The binder covers a largely hydrophobic surface, where strands and helices rich in leucine are bordered by loops and a few charged side chains. This surface belongs to an integrating conjugative element protein of the PFL_4695 family, from Gammaproteobacteria.

Target sequence: MLPVNTPELIPGKVTSRSLQLPSIGALFLIGDDPDSRQWLSQHAARLAQLHAVGLVVNVSTIAGLQSLRTLAPDILLSPASGSELARRLQLQHYPVLITESTLTQQPSL

The binder is a nanobody (VHH), with this starting sequence: QVQLVESGGGVVQPGRSLRLSCAASGFISSIILMGWYRQAPGKQRELVARIAIYDGRTNYADSVKGRFTISRDNSKNTMYLQMNSLKPEDTAVYYCAALDLGSGDLAEYHWGQGTQVTVSS

Modelled complex:
Amino acid sequence: MLPVNTPELIPGKVTSRSLQLPSIGALFLIGDDPDSRQWLSQHAARLAQLHAVGLVVNVSTIAGLQSLRTLAPDILLSPASGSELARRLQLQHYPVLITESTLTQQPSL
Amino acid sequence: QVQLVESGGGVVQPGRSLRLSCAASGFISSIILMGWYRQAPGKQRELVARIAIYDGRTNYADSVKGRFTISRDNSKNTMYLQMNSLKPEDTAVYYCAALDLGSGDLAEYHWGQGTQVTVSS
Repeated sequence: MLPVNTPELIPGKVTSRSLQLPSIGALFLIGDDPDSRQWLSQHAARLAQLHAVGLVVNVSTIAGLQSLRTLAPDILLSPASGSELARRLQLQHYPVLITESTLTQQPSL
Repeated sequence: QVQLVESGGGVVQPGRSLRLSCAASGFISSIILMGWYRQAPGKQRELVARIAIYDGRTNYADSVKGRFTISRDNSKNTMYLQMNSLKPEDTAVYYCAALDLGSGDLAEYHWGQGTQVTVSS
């Protein structure tokens, strides 16, 4: 099912804010860009601790997807459109972690 | 609307095996991930195993690695959990879960009713 494109989202900064999404679990959004790769590497242990699922919302090739998977082998990464999430959350950028109570680019330590 | 129905729970002796099944029906085209969670009395629900729909990749809780295997039959929309070498610590209600991205709704997990697994001598 590649490529996956989410035109509503590009790499960039995300200001943290509160959410009330009781059924969402822990999800994060990334692309196949260098900023997403660096963020994933930096936060992989914390994301794994949260049992977070990663949505790869912009990715062109299987090689790109596999490159991301090597950075975080204990985390499920699924290519999926992020367009509905972006629209509903009024979100313009990734990387970002989304939980029941928080939208943040800086996962809690 | 997604419906998940678990089956296969029961009472077994330590060291034995069980196989759980989860049949998914309804509007399932937006499910990206399925999994098994469990909840023992007085404890929080915990992840056991998950399988990605896109390519079948799995992950497991450390407490079950090497003993449990999650799998999926694409033709039947059915997920399985093969539980080998069962221990009393595995006693819990086991829930099937599906992460649904849903057109027009935010991502959410759907849950089955649960099936009891009891491991005792």

All structures and binding effects described here are computed predictions, and none is an experimental measurement. Numbering runs sequentially along each chain and follows no antibody scheme. Every swap is in the binder, and each variant is built on and compared with the incumbent, the best design so far.

The p.Tyr109Pro change in CDR3 seems to hurt predicted binding. Tyr109 rests against target Ile24 and shares a backbone hydrogen bond with target Ser23, whereas proline only grazes that serine. Proline has no amide hydrogen and restricts the backbone, which may explain why both contacts go. The starting design remains the incumbent.

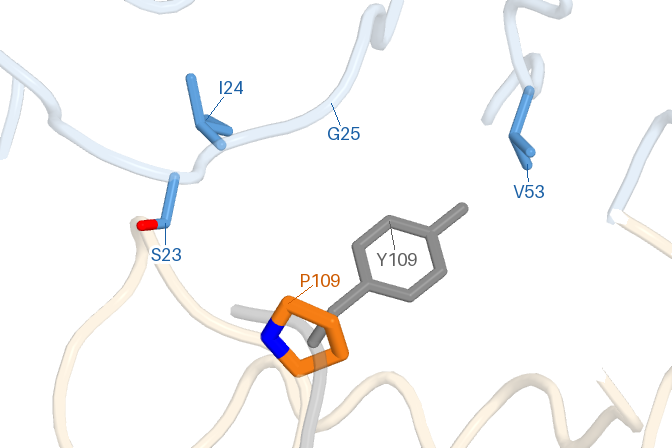
The p.Tyr109Pro swap, with the old side chain in gray, the new one in orange, and target Ser23, Ile24, Gly25 and Val53 in blue. In every panel, a dashed line is a polar contact in that particular model; the description keeps to bonds found in a majority of the models.

The binder is altered by p.Glu108Ser and p.Tyr109Leu. Its predicted grip stays about as it was. Ser108 has less contact with target Ser23 than glutamate does, and Leu109 loses the backbone hydrogen bond but still lies against target Ile24. Binder Leu99 also gains contact with target Leu27, perhaps offsetting these losses. Neither swap is kept.

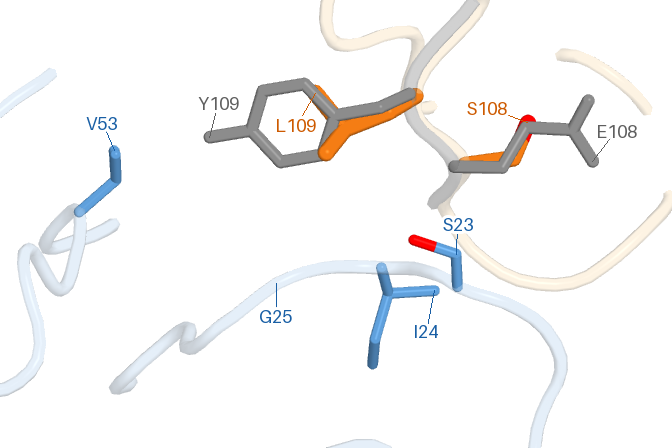
The p.Glu108Ser and p.Tyr109Leu swaps beside target Ser23, Ile24, Gly25 and Val53.

Predicted affinity for p.Tyr54Phe with p.Leu99Ile is compromised. In CDR2, Phe54 keeps tyrosine's contacts with target Met1 and Pro79. In CDR3, Ile99 loses a faint contact with target Leu27, and binder Tyr109 no longer packs against target Ile24. A disturbed CDR3 is a plausible cause, but the swaps are not tested separately, and both are dropped.

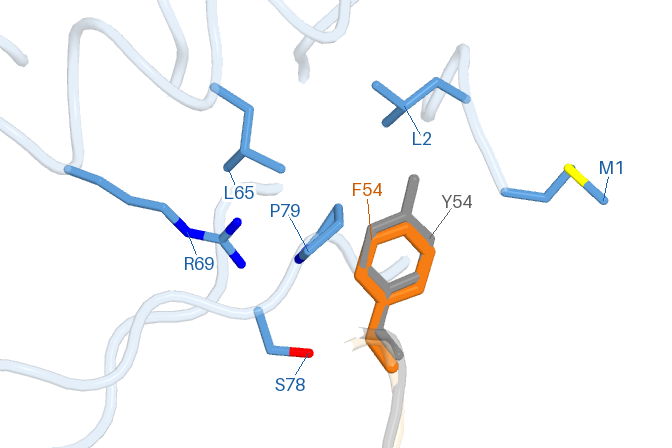
The p.Tyr54Phe swap among target residues including Met1, Leu2 and Pro79.

The p.Arg50Ser change in CDR2 seems to hurt badly in the model. Arg50 donates a hydrogen bond to the backbone of target His51, and with serine the binder cannot be placed reliably at all. Serine is probably too short to span the gap, so arginine stays.

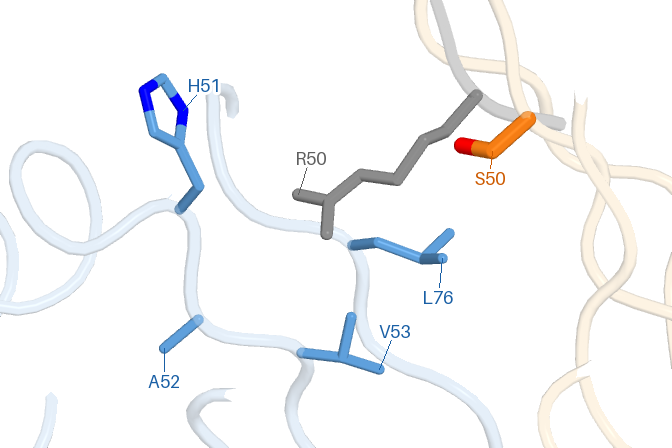
The p.Arg50Ser swap near target His51, Ala52, Val53 and Leu76.

The binder next receives p.Asp105Thr and p.Tyr109Trp. Its modelled hold is essentially unchanged. Thr105 in CDR3 only skims target Glu84 and Arg88. Trp109 retains the backbone bond to target Ser23 and trades packing against target Ile24 for a hydrogen bond to its backbone. This target loop apparently can be held in more than one way, and the incumbent stands.

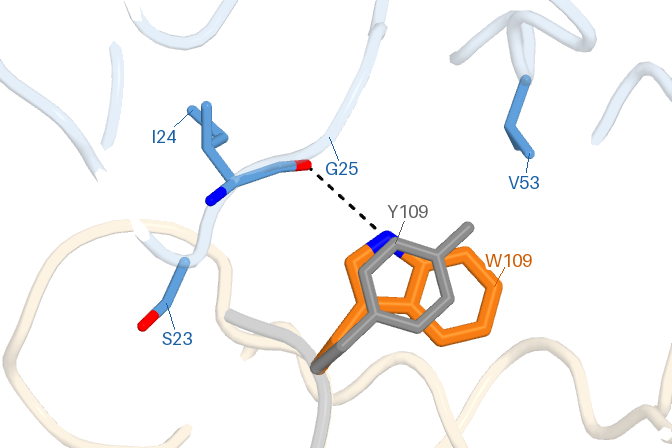
The p.Tyr109Trp swap alongside target Ser23, Ile24, Gly25 and Val53.

For p.Leu33Ile in CDR1, computed affinity is improved. Leucine sits against target Val53, while isoleucine contacts both that valine and target Leu76. The two side chains are the same size, but isoleucine branches nearer the backbone, a shape that seems to suit this hydrophobic patch. This variant becomes the incumbent.

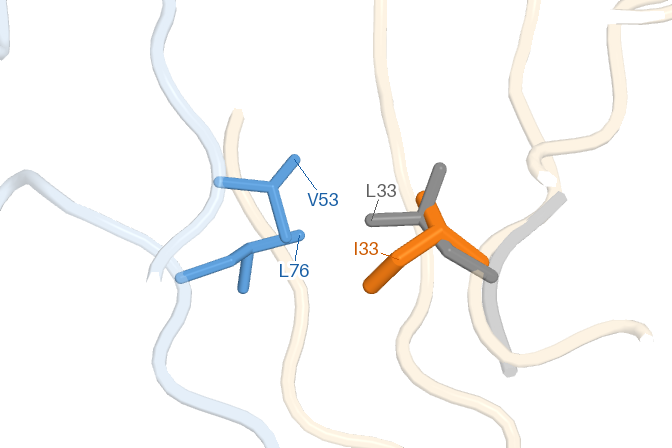
The p.Leu33Ile swap with target Val53 and Leu76.

Together, p.Ile32Lys and p.Arg50Thr seem to hurt predicted binding severely. In the incumbent, Ile32 of CDR1 brushes target Leu55 and Ser78, and Arg50 lies against target His51 and Leu76 as well as making its hydrogen bond. The variant has no dependable binding geometry and is set aside. Losing arginine, placing a charge by a hydrophobic surface, or both could be responsible.

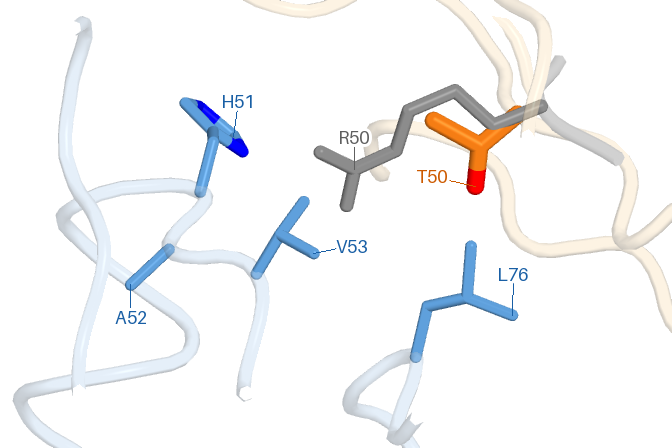
The p.Arg50Thr swap near target His51, Ala52, Val53 and Leu76.

The binder is altered by p.Asp105Ala, and its expected grip is much the same. Aspartate and alanine each make only marginal contact with target Arg88, so removing the carboxylate appears to cost little. Asp105 is retained.

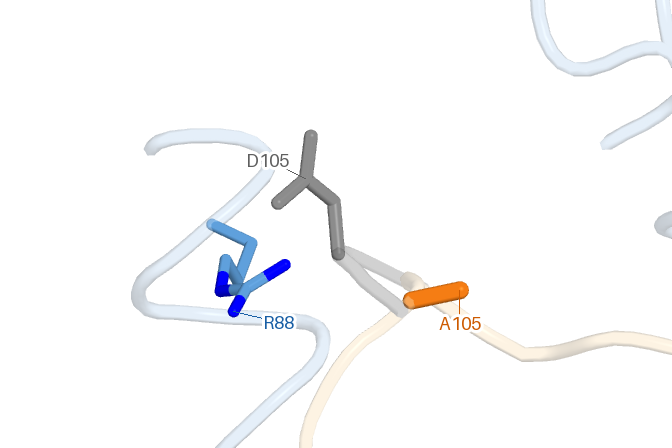
The p.Asp105Ala swap beside target Arg88.

Predicted affinity for p.Ile33Ala is heavily compromised. With Ile33 no longer bridging target Val53 and Leu76, the model finds no convincing placement for the binder. A lone methyl group probably cannot fill the space over these two side chains. The incumbent keeps its isoleucine.

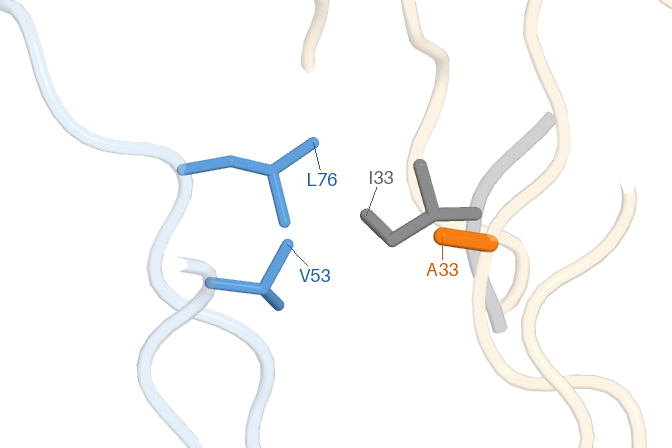
The p.Ile33Ala swap with target Val53 and Leu76.

The p.Ala107Pro change in CDR3 seems to help predicted binding greatly. Alanine reaches only target Ile24, while the proline ring also meets target Leu27 and Leu85, although binder Leu106 gives up its own contact with the latter. Proline likely fills this hydrophobic recess more completely, and it may also stiffen the loop in a useful shape. The variant takes over as incumbent, carrying Ile33 and Pro107.

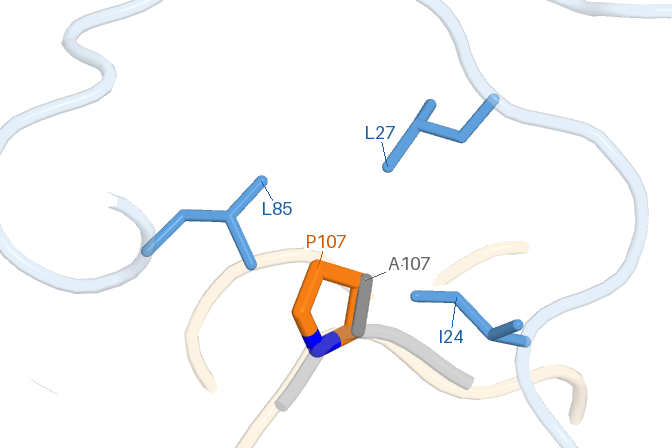
The p.Ala107Pro swap among target Ile24, Leu27 and Leu85.

The binder is modified by p.Asp105Tyr. Its computed hold remains about level. In the current incumbent Asp105 forms a salt bridge with target Arg88, which tyrosine merely grazes. Salt bridges often yield little net energy because both charges must shed water to pair, and that may apply here. The swap is not adopted.

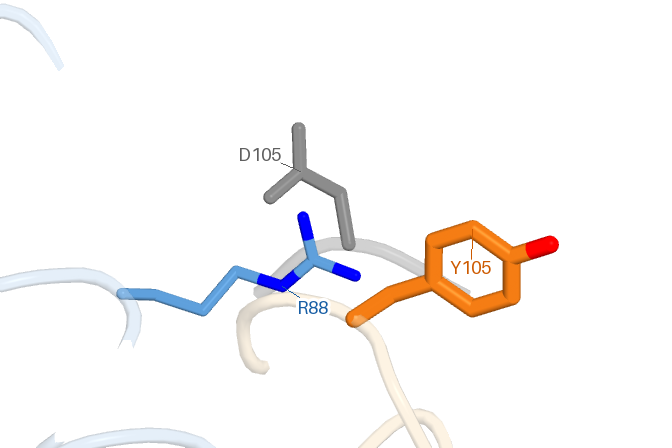
The p.Asp105Tyr swap beside target Arg88.

For p.Ala52Leu with p.Glu108Arg, predicted affinity is improved. Ala52 in CDR2 hardly reaches target Leu76, whereas the longer leucine settles against target Ser78. Arg108 contacts target Ser23 just as glutamate does. The added packing is an appealing explanation, but the charge reversal could matter too, so neither swap gets sole credit. Both enter the new incumbent.

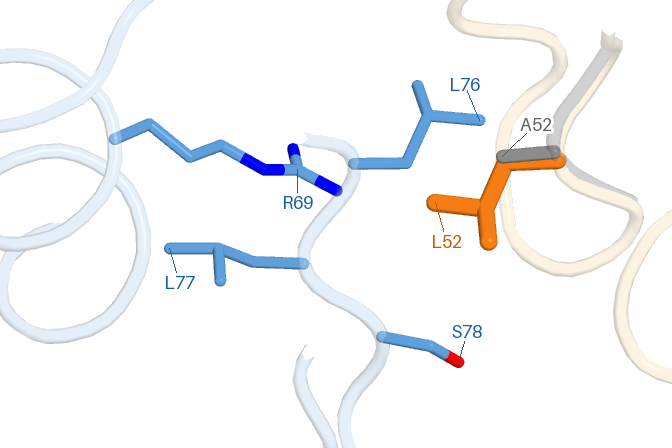
The p.Ala52Leu swap near target Arg69, Leu76, Leu77 and Ser78.

Made alone, the p.Arg50Thr change seems to hurt modelled binding sharply. Threonine loses both the hydrogen bond and the packing at target His51, and keeps only a trace of contact with target Leu76. As with serine, a short polar side chain apparently cannot replace arginine's long stem and hydrogen-bonding tip. Arg50 stays.

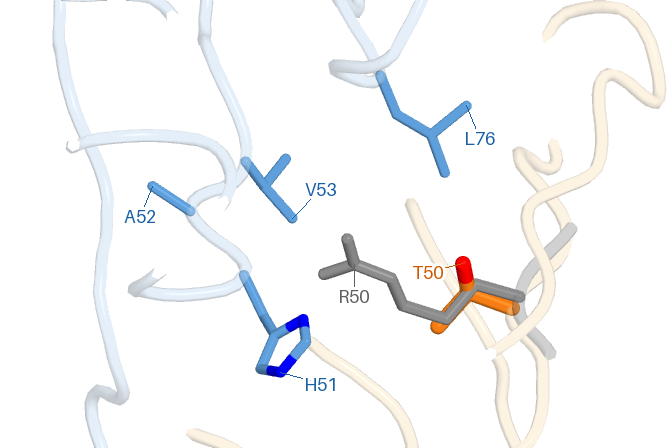
The p.Arg50Thr swap with target His51, Ala52, Val53 and Leu76.

The binder is altered by p.Asn59Ile in CDR2, leaving its predicted grip roughly as it was. Isoleucine cannot make asparagine's hydrogen bond to the backbone of target Asp74, but it still leans on target Leu76. That bond looks dispensable when the packing remains. The incumbent is unchanged.

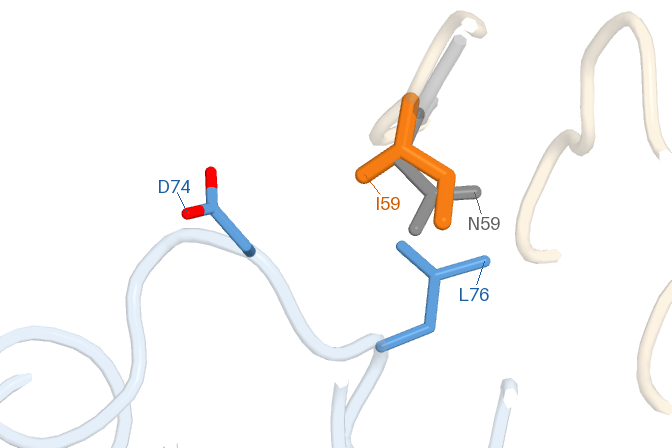
The p.Asn59Ile swap beside target Asp74 and Leu76.

Computed affinity for p.Ser103Met in CDR3 is essentially unaltered. Serine only brushes target Glu84, and methionine finds no lasting contact. The extra hydrophobic bulk seems to have nothing to rest on, and it is not carried forward.

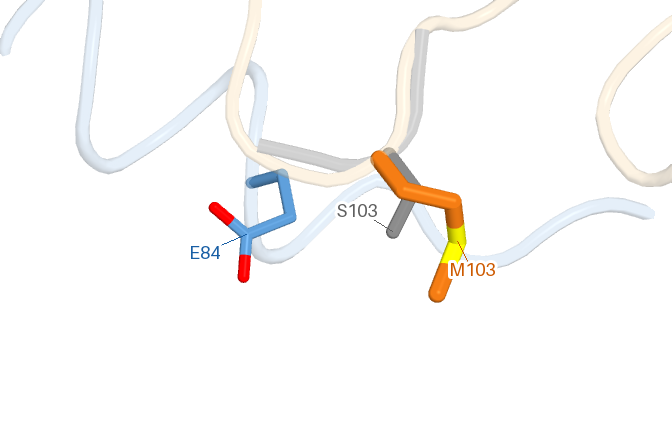
The p.Ser103Met swap with target Glu84.

The p.Arg57Tyr change in CDR2 seems to do little to predicted binding. Arg57 lies against target Arg69 despite their like charges. Tyrosine keeps that contact without the repulsion, adds one with target Leu76, and hydrogen bonds to the backbone of target Pro73. The contacts do not explain why this brings no gain, and Arg57 remains.

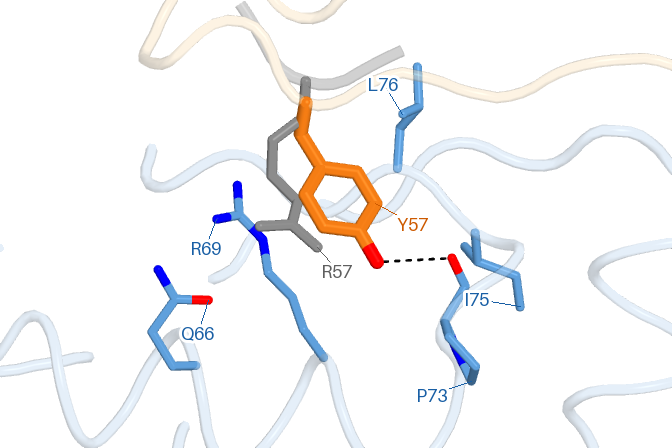
The p.Arg57Tyr swap among target residues including Arg69, Pro73 and Leu76.

The binder is altered by p.Leu52Ala and p.Arg108Tyr. Its modelled grip is thereby loosened. Returning to alanine removes the packing against target Ser78, while Tyr108 still contacts target Ser23. This fits a useful role for Leu52, though position 108 again changes alongside it. Both swaps are rejected.

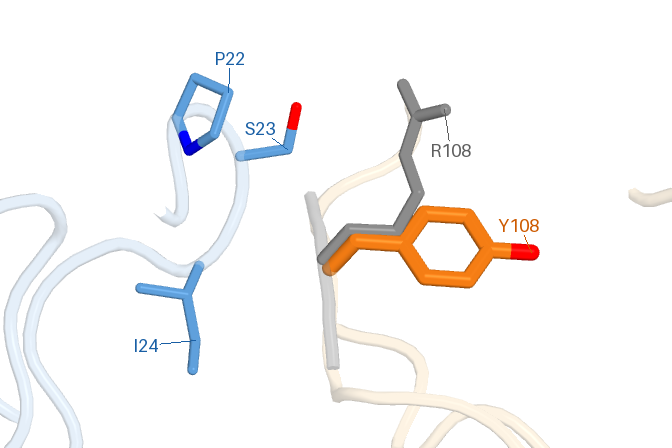
The p.Arg108Tyr swap beside target Pro22, Ser23 and Ile24.

For p.Gly102Thr in CDR3, expected affinity is about the same. Glycine has only a glancing contact with target Glu84, and threonine has no consistent partner, so there is probably little to lose here. The incumbent keeps glycine.

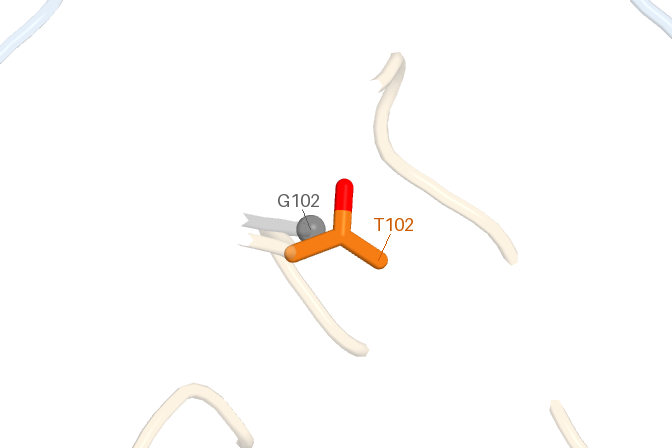
The p.Gly102Thr swap, with no target residue close enough to be drawn.

The p.Asp105Gln change seems to make no real difference in the model. Glutamine replaces the salt bridge to target Arg88 with light contacts to that residue and target Glu84. Like the other swaps at this position, it suggests that the negative charge is optional. Asp105 stays in place.

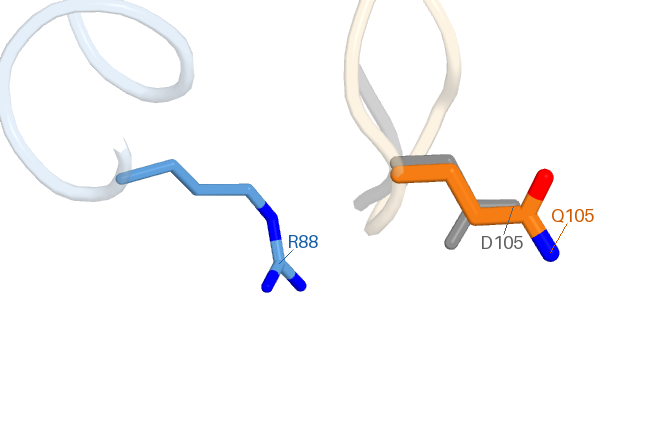
The p.Asp105Gln swap beside target Arg88.

The best design overall carries p.Leu33Ile, p.Ala52Leu, p.Ala107Pro and p.Glu108Arg. It is predicted to bind far better than the starting design, and its interface is modelled with confidence.

Final sequence: QVQLVESGGGVVQPGRSLRLSCAASGFISSIIIMGWYRQAPGKQRELVARILIYDGRTNYADSVKGRFTISRDNSKNTMYLQMNSLKPEDTAVYYCAALDLGSGDLPRYHWGQGTQVTVSS

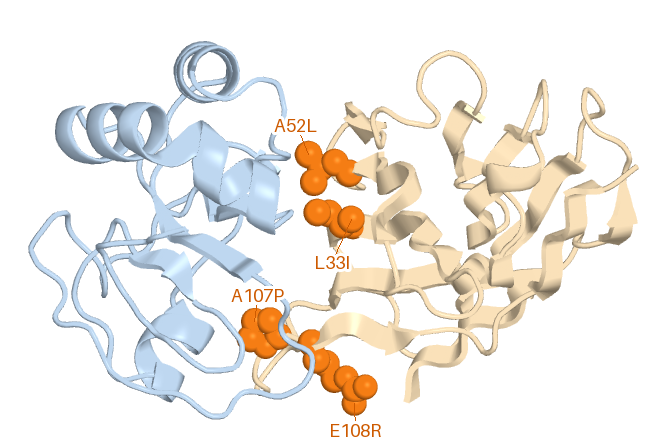
The whole final complex, with the target in pale blue, the binder in pale orange, and side chains that differ from the start as orange spheres.

The predictions favor a binder that fits the target's hydrophobic patches closely and hydrogen bonds to the backbone of nearby loops. The clearest preferences are isoleucine at binder position 33, across target Val53 and Leu76, arginine at 50, reaching target His51, and proline at 107, among target Ile24, Leu27 and Leu85. Binder Leu52 and Arg108 are favored as a pair. Binder Leu101 and Leu106 supply further hydrophobic contact, though no variant tests them.

Binder position 109 appears to need some hold on target Ser23 or Ile24, which tyrosine provides, as do leucine and tryptophan in their paired swaps. Binder positions 57, 59, 102, 103 and 105 tolerate the replacements tried without a clear gain. The predictions argue against short side chains at 33 or 50, proline at 109, Phe54 combined with Ile99, and Ala52 combined with Tyr108.